Side-chain replacements in a minibinder against a bacterial swivel domain protein

Our target is the bacterial aconitase A/isopropylmalate dehydratase small subunit swivel domain-containing protein.

Target sequence: MDEELEGPVLLKVGDDVSTDDILPAGARILPYRSNIPAISRFAFENLGEGYQARVRELDRKGHMVVAGSNYGQGSSREHAALAPRYLGVLAILARSFARIHQQNLANFGILPLVFENPEDWERIEEGDVLRLEGVRTFLSGGEETLEVRNGSRDERYRLLAPLTRRQREMILAGSVLNLFREERMSG

Starting binder: SNEEKAEIYRDIMFGLFEAYLELKAEFMRKNPDATEEDIEKFSDFLYDVVLALLKYFRKKLANL

Predicted structure:
Amino acid sequence: MDEELEGPVLLKVGDDVSTDDILPAGARILPYRSNIPAISRFAFENLGEGYQARVRELDRKGHMVVAGSNYGQGSSREHAALAPRYLGVLAILARSFARIHQQNLANFGILPLVFENPEDWERIEEGDVLRLEGVRTFLSGGEETLEVRNGSRDERYRLLAPLTRRQREMILAGSVLNLFREERMSG
Amino acid sequence: SNEEKAEIYRDIMFGLFEAYLELKAEFMRKNPDATEEDIEKFSDFLYDVVLALLKYFRKKLANL
């Protein structure tokens, strides 16, 4: 595992973003729950103009989402976590998460990070490149804090993620999917 | 080629998450009287299976 994960912030959202905001109600009309590629095209469509185009430009390589308080409130449907995973979301940095959505994110291999200082949300902008330092050590060990470097602004933030052992392993295993694509594209 | 193998392995690994959802849905359909605890226990079992398979294919990718 790489000690660092790096990616651009493709979406910054505010407070109280619901699971319906993440994956709009229209997606429920799709007949198959396992058709994640099809429903992922609706993810975040009402929250960030141009987000889907930016995902296509990255070919679903790893990227970050920055969110306010109570991210993922509302229904607890797992598709609202898996669709972002399919699109290449590595981590979501939020002021806080709705509890069940935080668990769903981690279970599908997305790192749900909570700002230690909530004011750091204001410092990060879409397009900034964030680097999650010491990720393998954080996920493998007992540390509950992670340092995130904003190379675009020469800033550092501390974030928290209380995770179960299995969730830590899911995130470690799942991160390989996005890193392998980045290496292939870089070569 | 190794690039073709890597894409196949990634597709399988991502498909494990889709398989999780389908298997959970099938369990619920076949067990309409299942409690929330029953569903959580089955879900935990499925997550353990998915994790074991993700680790397997991660090793296959690393050896390319």
């Amino acid at each position: 595992m790489d000690e660092e994960l790096e990616g651009p912030v493709l979406l910054k959202v505010g407070d109280d973003v619901s699971t319906d905001d993440i994956l709009p109600a229209g997606a429920r009309i799709l007949p198959y729950r396992s058709n994640i590629p099809a429903i992922s095209r609706f993810a975040f469509e009402n929250l960030g103009e141009g987000y889907q185009a930016r995902v296509r430009e990255l070919d679903r390589k790893g990227h970050m989402v920055v969110a306010g308080s109570n991210y993922g409130q509302g229904s607890s449907r797992e598709h609202a976590a898996l669709a972002p995973r399919y699109l290449g979301v590595l981590a979501i940095l939020a002021r806080s998460f709705a509890r069940i959505h935080q668990q769903n994110l981690a279970n599908f291999g997305i790192l749900p990070l909570v700002f230690e200082n909530p004011e750091d949300w204001e410092r990060i902008e879409e397009g900034d490149v964030l680097r999650l330092e010491g990720v393998r050590t954080f996920l493998s060990g007992g540390e509950e804090t992670l340092e995130v470097r904003n190379g675009s602004r020469d800033e550092r933030y501390r974030l928290l993620a209380p995770l179960t052992r299995r969730q830590r392993e899911m995130i470690l295993a799942g991160s390989v999917l996005n890193l392998f694509r980045e290496e292939r594209m870089s070569g | 080629s190794n690039e073709e193998k890597a894409e196949i392995y990634r597709d399988i690994m991502f498909g494990l998450f889709e398989a999780y959802l389908e298997l959970k849905a099938e369990f619920m359909r076949k067990n309409p009287d299942a409690t929330e605890e029953d569903i959580e226990k089955f879900s935990d079992f499925l997550y353990d299976v998915v994790l074991a398979l993700l680790k397997y294919f991660r090793k296959k990718l690393a050896n390319l």

Every structure and binding change here is a computational prediction rather than an experimental observation.

1. We begin with two replacements in the binder, F to V at position 17 and Y to W at position 47. F17, on the first helix, rests against target L82 and F108, while Y47, on the second, meets target N107, R166 and M170. Predicted affinity decreases sharply. The mutant cannot be placed reliably on the target, and we cannot yet separate the two effects.

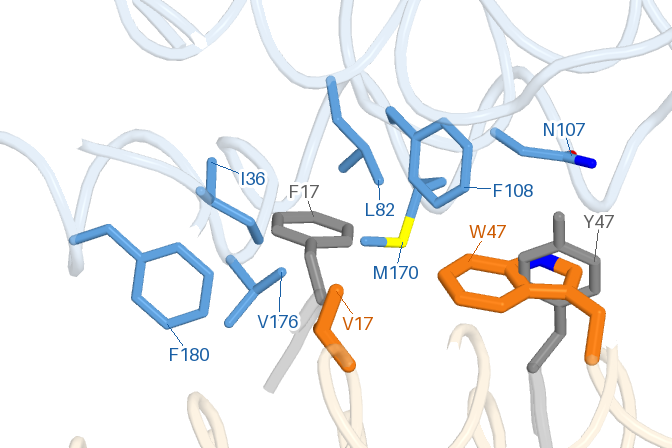
Positions 17 (F to V) and 47 (Y to W), with old side chains gray, new ones orange, and target residues including L82, F108 and M170 blue. Here and below, any dashes link polar atoms that lie close in one sampled model; the description keeps to bonds found in a majority of the models.

2. From the starting design again, we try F to I at position 17, replacing the ring that touches target L82 and F108. Predicted binding is greatly reduced, and no dependable bound arrangement emerges. Isoleucine is also hydrophobic, so the site probably needs phenylalanine's size or flat shape.

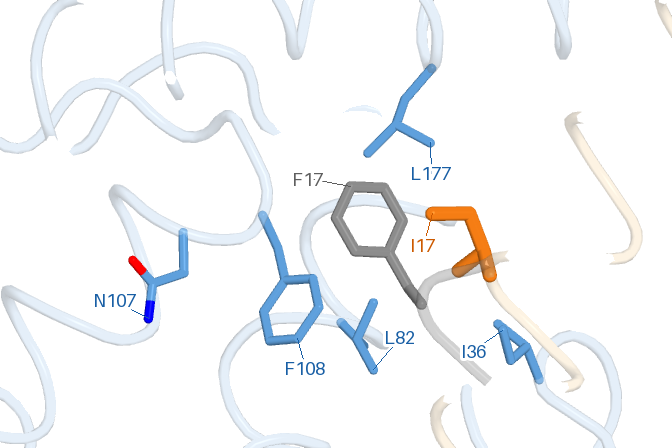
F to I at position 17, with target I36, L82 and F108.

3. Next comes Y to E at position 47, where tyrosine lies against target N107, R166 and M170. Predicted affinity decreases, so the starting design remains the current lead. Glutamate makes a hydrogen bond to N107 and a salt bridge with R166, but both this position and binder V50 lose touch with M170. The polar gains may not repay the lost packing, especially with the target's acidic E78 nearby.

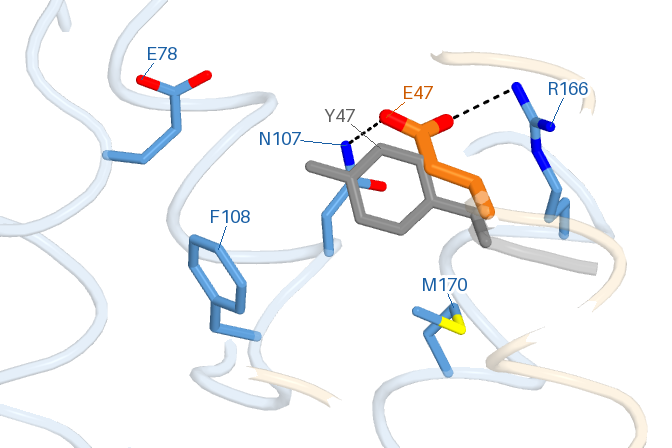
Y to E at position 47, with target E78, N107, R166 and M170.

4. This mutant combines K to E at position 41 with Y to L at position 47. K41 has no lasting target contact, and Y47 touches target N107, R166 and M170. Predicted binding is improved, and both replacements enter the current lead. Leucine keeps all three partners, while E41 finds none. Binder Y20 and K24 gain packing against target E78, and binder R58 hydrogen-bonds to the backbone of target L172, although contacts with target I36 and A173 are lost. A smaller hydrophobic residue may let the helices settle better, but this mutant isolates neither replacement.

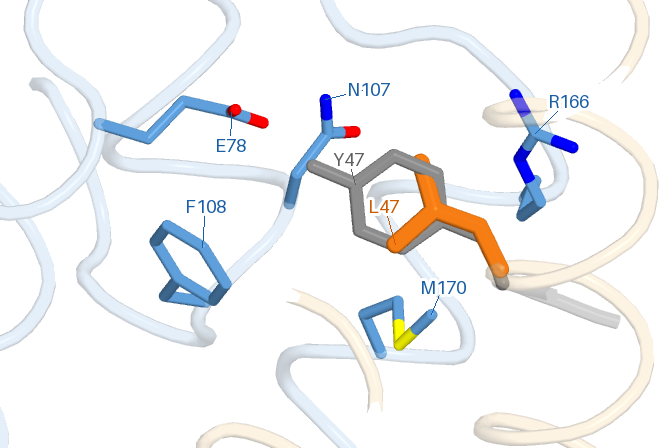
Y to L at position 47, among target N107, R166 and M170.

5. On this background we try F to V at position 17 alone, where the ring still meets target L82 and F108. There is a large decrease in predicted affinity, with no trustworthy placement of the binder. Valine is probably too short to fill the space, which could also explain the first mutant without involving tryptophan.

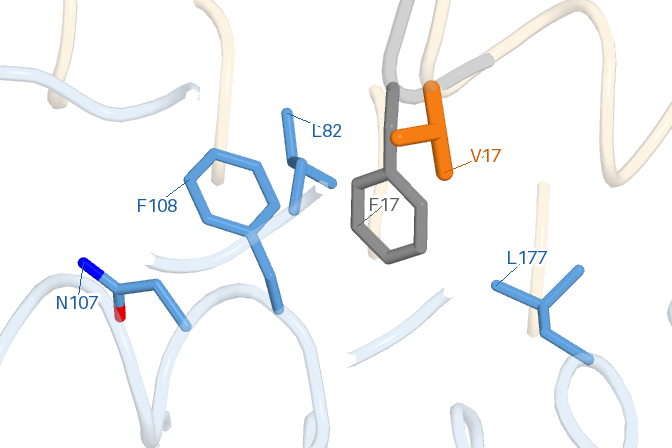
F to V at position 17, near target L82, F108 and L177.

6. Now we pair E to Y at position 22 with D to Y at position 48. E22 touches target S34, and D48 forms a salt bridge with target R166. Predicted binding is strongly reduced, and we keep neither. Y22 has no stable partner and Y48 only grazes R166. Binder D44 also stops packing against R166, and binder R58 loses its hydrogen bond. Weaker pairing with R166 is a plausible cause, though either replacement could contribute.

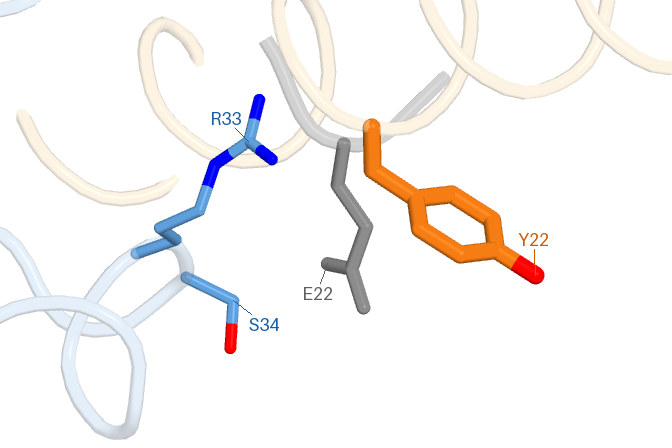
E to Y at position 22, beside target R33 and S34.

7. The next replacement is V to S at position 49, a second-helix site with no persistent target contact. Predicted affinity increases, and this becomes the current lead. Serine has no steady partner either, but the binder shifts on the target. Binder E7 gains a salt bridge with target R60, and binder Y9 a hydrogen bond to the backbone of target A173. Meanwhile, binder R10 approaches the like-charged R60, and some contacts with target R166, L177 and F180 disappear. The benefit seems indirect, and the contacts do not explain why serine moves the binder.

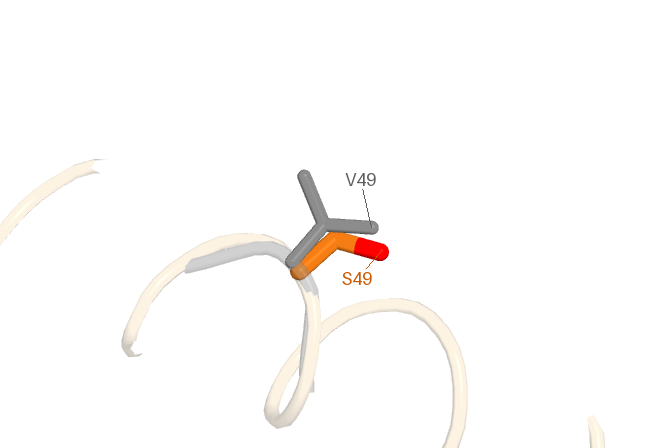
V to S at position 49, with no target residue near enough to draw.

8. Near the binder's C terminus we try A to E at position 62, where alanine just brushes target F180. Predicted binding is essentially unchanged, so alanine stays. Glutamate makes no regular contact, while binder M13 picks up target R85. This position probably contributes little.

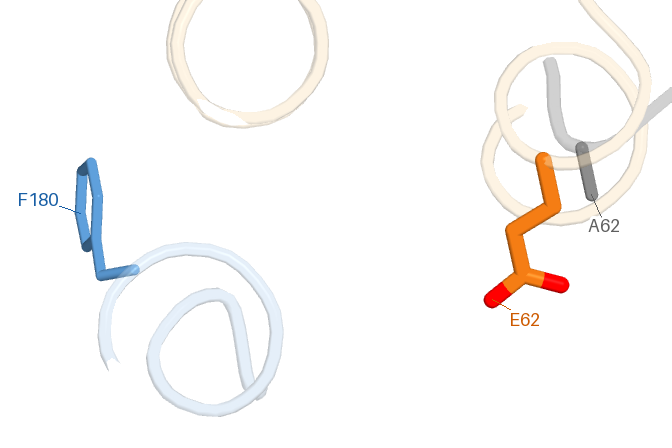
A to E at position 62, with target F180.

9. We turn to L to R at position 47, where leucine now sits against target N107, F108 and R166. Predicted affinity holds about level, and the current lead keeps leucine. Arginine retains N107 and forms a salt bridge with target E78, perhaps offsetting the lost packing. That acidic neighbour may explain why arginine is tolerated where glutamate is costly.

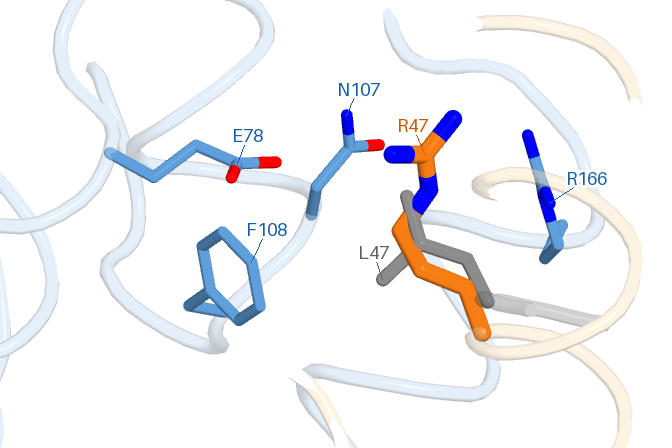
L to R at position 47, with target E78, N107, F108 and R166.

10. Consider E to R at position 18. The glutamate touches target S34 and I36 and hydrogen-bonds to the I36 backbone. Predicted binding is about the same, and the replacement is set aside. Arginine leaves I36 but still touches S34 and bonds to its backbone, apparently an even trade.

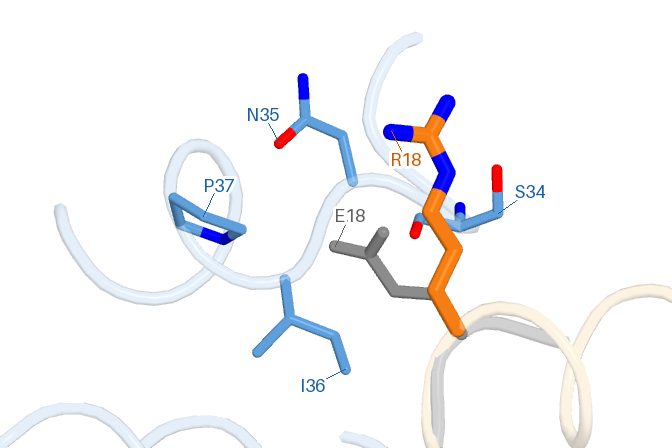
E to R at position 18, alongside target S34 through P37.

11. With D to E at position 48, we lengthen the acid that pairs with target R166. We see no appreciable change in predicted affinity, so D48 remains. Glutamate lies against R166 and forms salt bridges with both it and target R165. The extra bridge may add little because exposed charges already interact well with water.

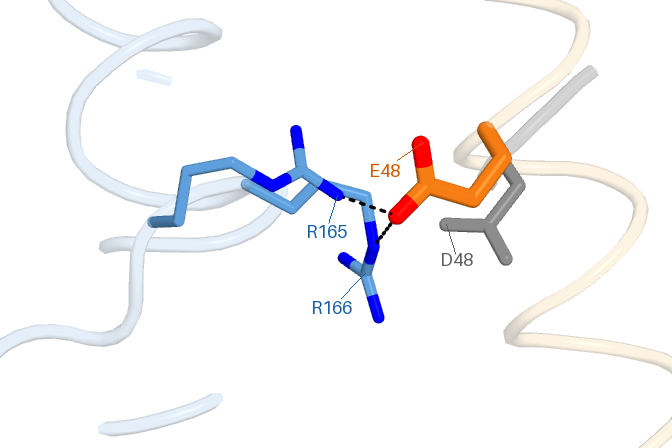
D to E at position 48, with target R165 and R166.

12. This mutant carries N to E at position 2 and E to Q at position 18. N2 touches target R184, and E18 meets target S34 and I36. Predicted binding is effectively unchanged, and neither is carried forward. E2 still touches R184, and Q18 hydrogen-bonds to the backbones of S34 and I36. Binder E7 loses its bridge to target R60, and binder E22 leaves S34. Gains and losses may cancel, and position 18 seems not to need a charge.

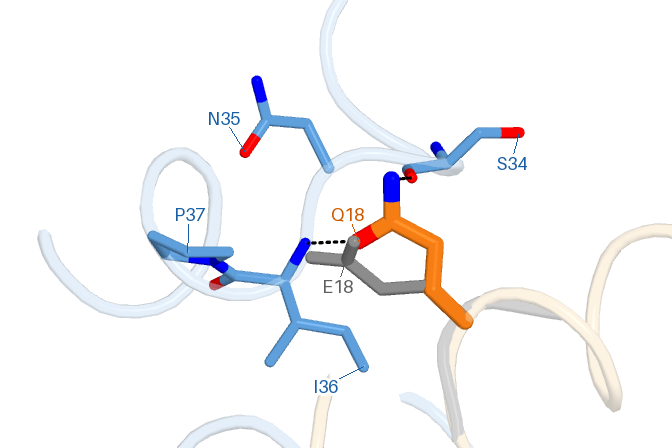
E to Q at position 18, near target S34 and I36.

13. Next is R to D at position 10. The arginine leans on target Y86 and bonds to its backbone, but lies close to the target's positive R60. Predicted affinity hardly moves, and the current lead stands. Aspartate only skims target V176, while binder M13 gains target R85. Relief from repulsion may balance the loss of Y86.

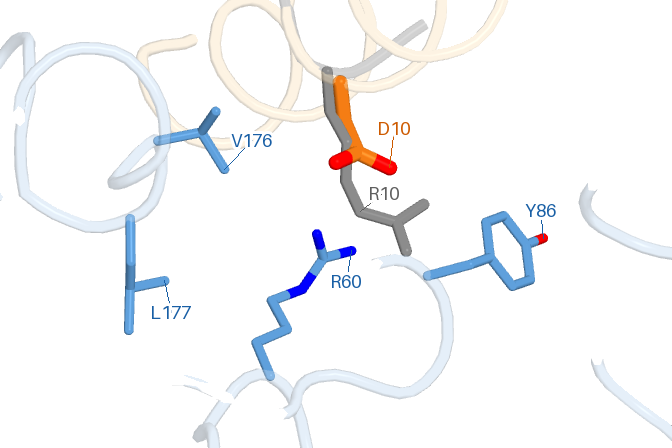
R to D at position 10, with target R60, Y86 and V176.

14. We try S in place of another acid, D to S at position 44, where aspartate forms a salt bridge with target R166. This leaves predicted binding roughly unchanged, and we retain D44. Serine hydrogen-bonds to R166, while binder R10 loses its packing against target Y86. A neutral partner for R166 may suffice while binder D48 supplies the charge.

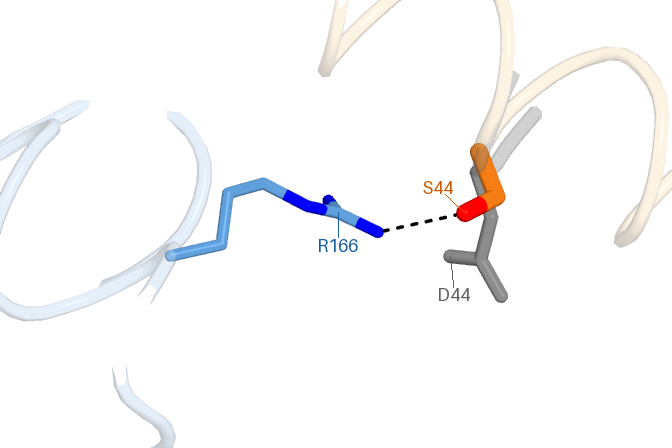
D to S at position 44, with target R166.

15. Here we combine D to E at position 38 with E to K at position 41, both sites without consistent target contact. Predicted affinity is much the same, and neither is adopted. The new side chains also lack steady partners. Restoring K41 at no apparent cost suggests that L47 drives the fourth mutant's gain, although the accompanying replacement leaves some doubt.

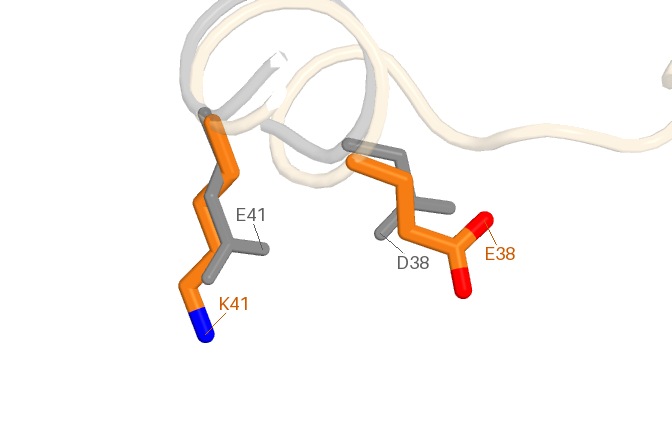
D to E at position 38 and E to K at position 41, with no target residue within drawing range.

16. We try F to V at position 17 in the shifted binder, where the ring touches target M170 as well as L82 and F108. Predicted affinity decreases steeply, and no credible bound structure results. The contacts gained elsewhere apparently cannot compensate for the missing ring.

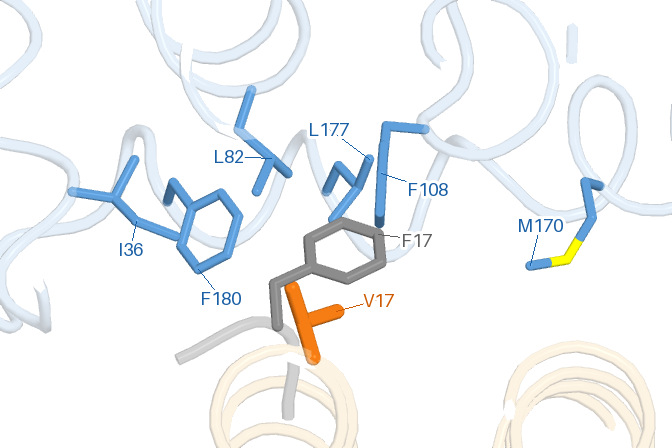
F to V at position 17, with target L82, F108 and M170.

The best design overall is the seventh mutant, carrying K to E at position 41, Y to L at position 47 and V to S at position 49. Its predicted binding is greatly improved over the start, and its interface is modelled with confidence.

Final binder: SNEEKAEIYRDIMFGLFEAYLELKAEFMRKNPDATEEDIEEFSDFLLDSVLALLKYFRKKLANL

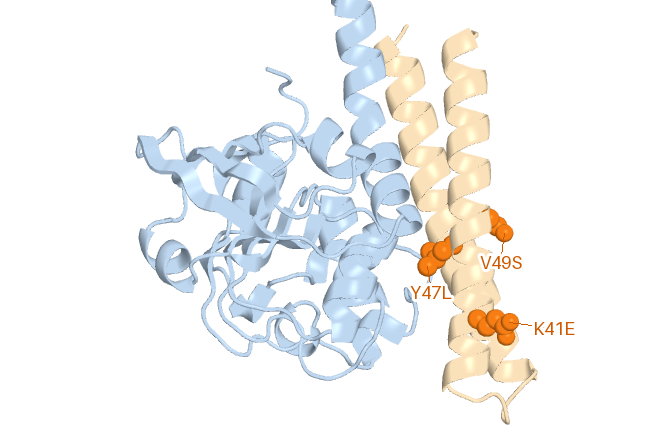
The final complex, with the target pale blue, the binder pale orange and the side chains that differ from the start as orange spheres.

So what does this target want? Above all, the predictions favor phenylalanine at binder position 17, against target L82, F108 and M170. Binder F14, L21, V50 and L51 extend the hydrophobic surface, and Y20 and K24 engage target E78, although no mutant tests these positions. At position 47, the predictions favor leucine, or equally an arginine that reaches E78. They also favor serine over valine at 49 and, less certainly, an acid at 48 facing target R166. Binder positions 2, 10, 18, 38, 41, 44 and 62 tolerate the polar alternatives tried. The choices to avoid, by these predictions, are valine or isoleucine at 17, glutamate at 47, and tyrosines together at 22 and 48.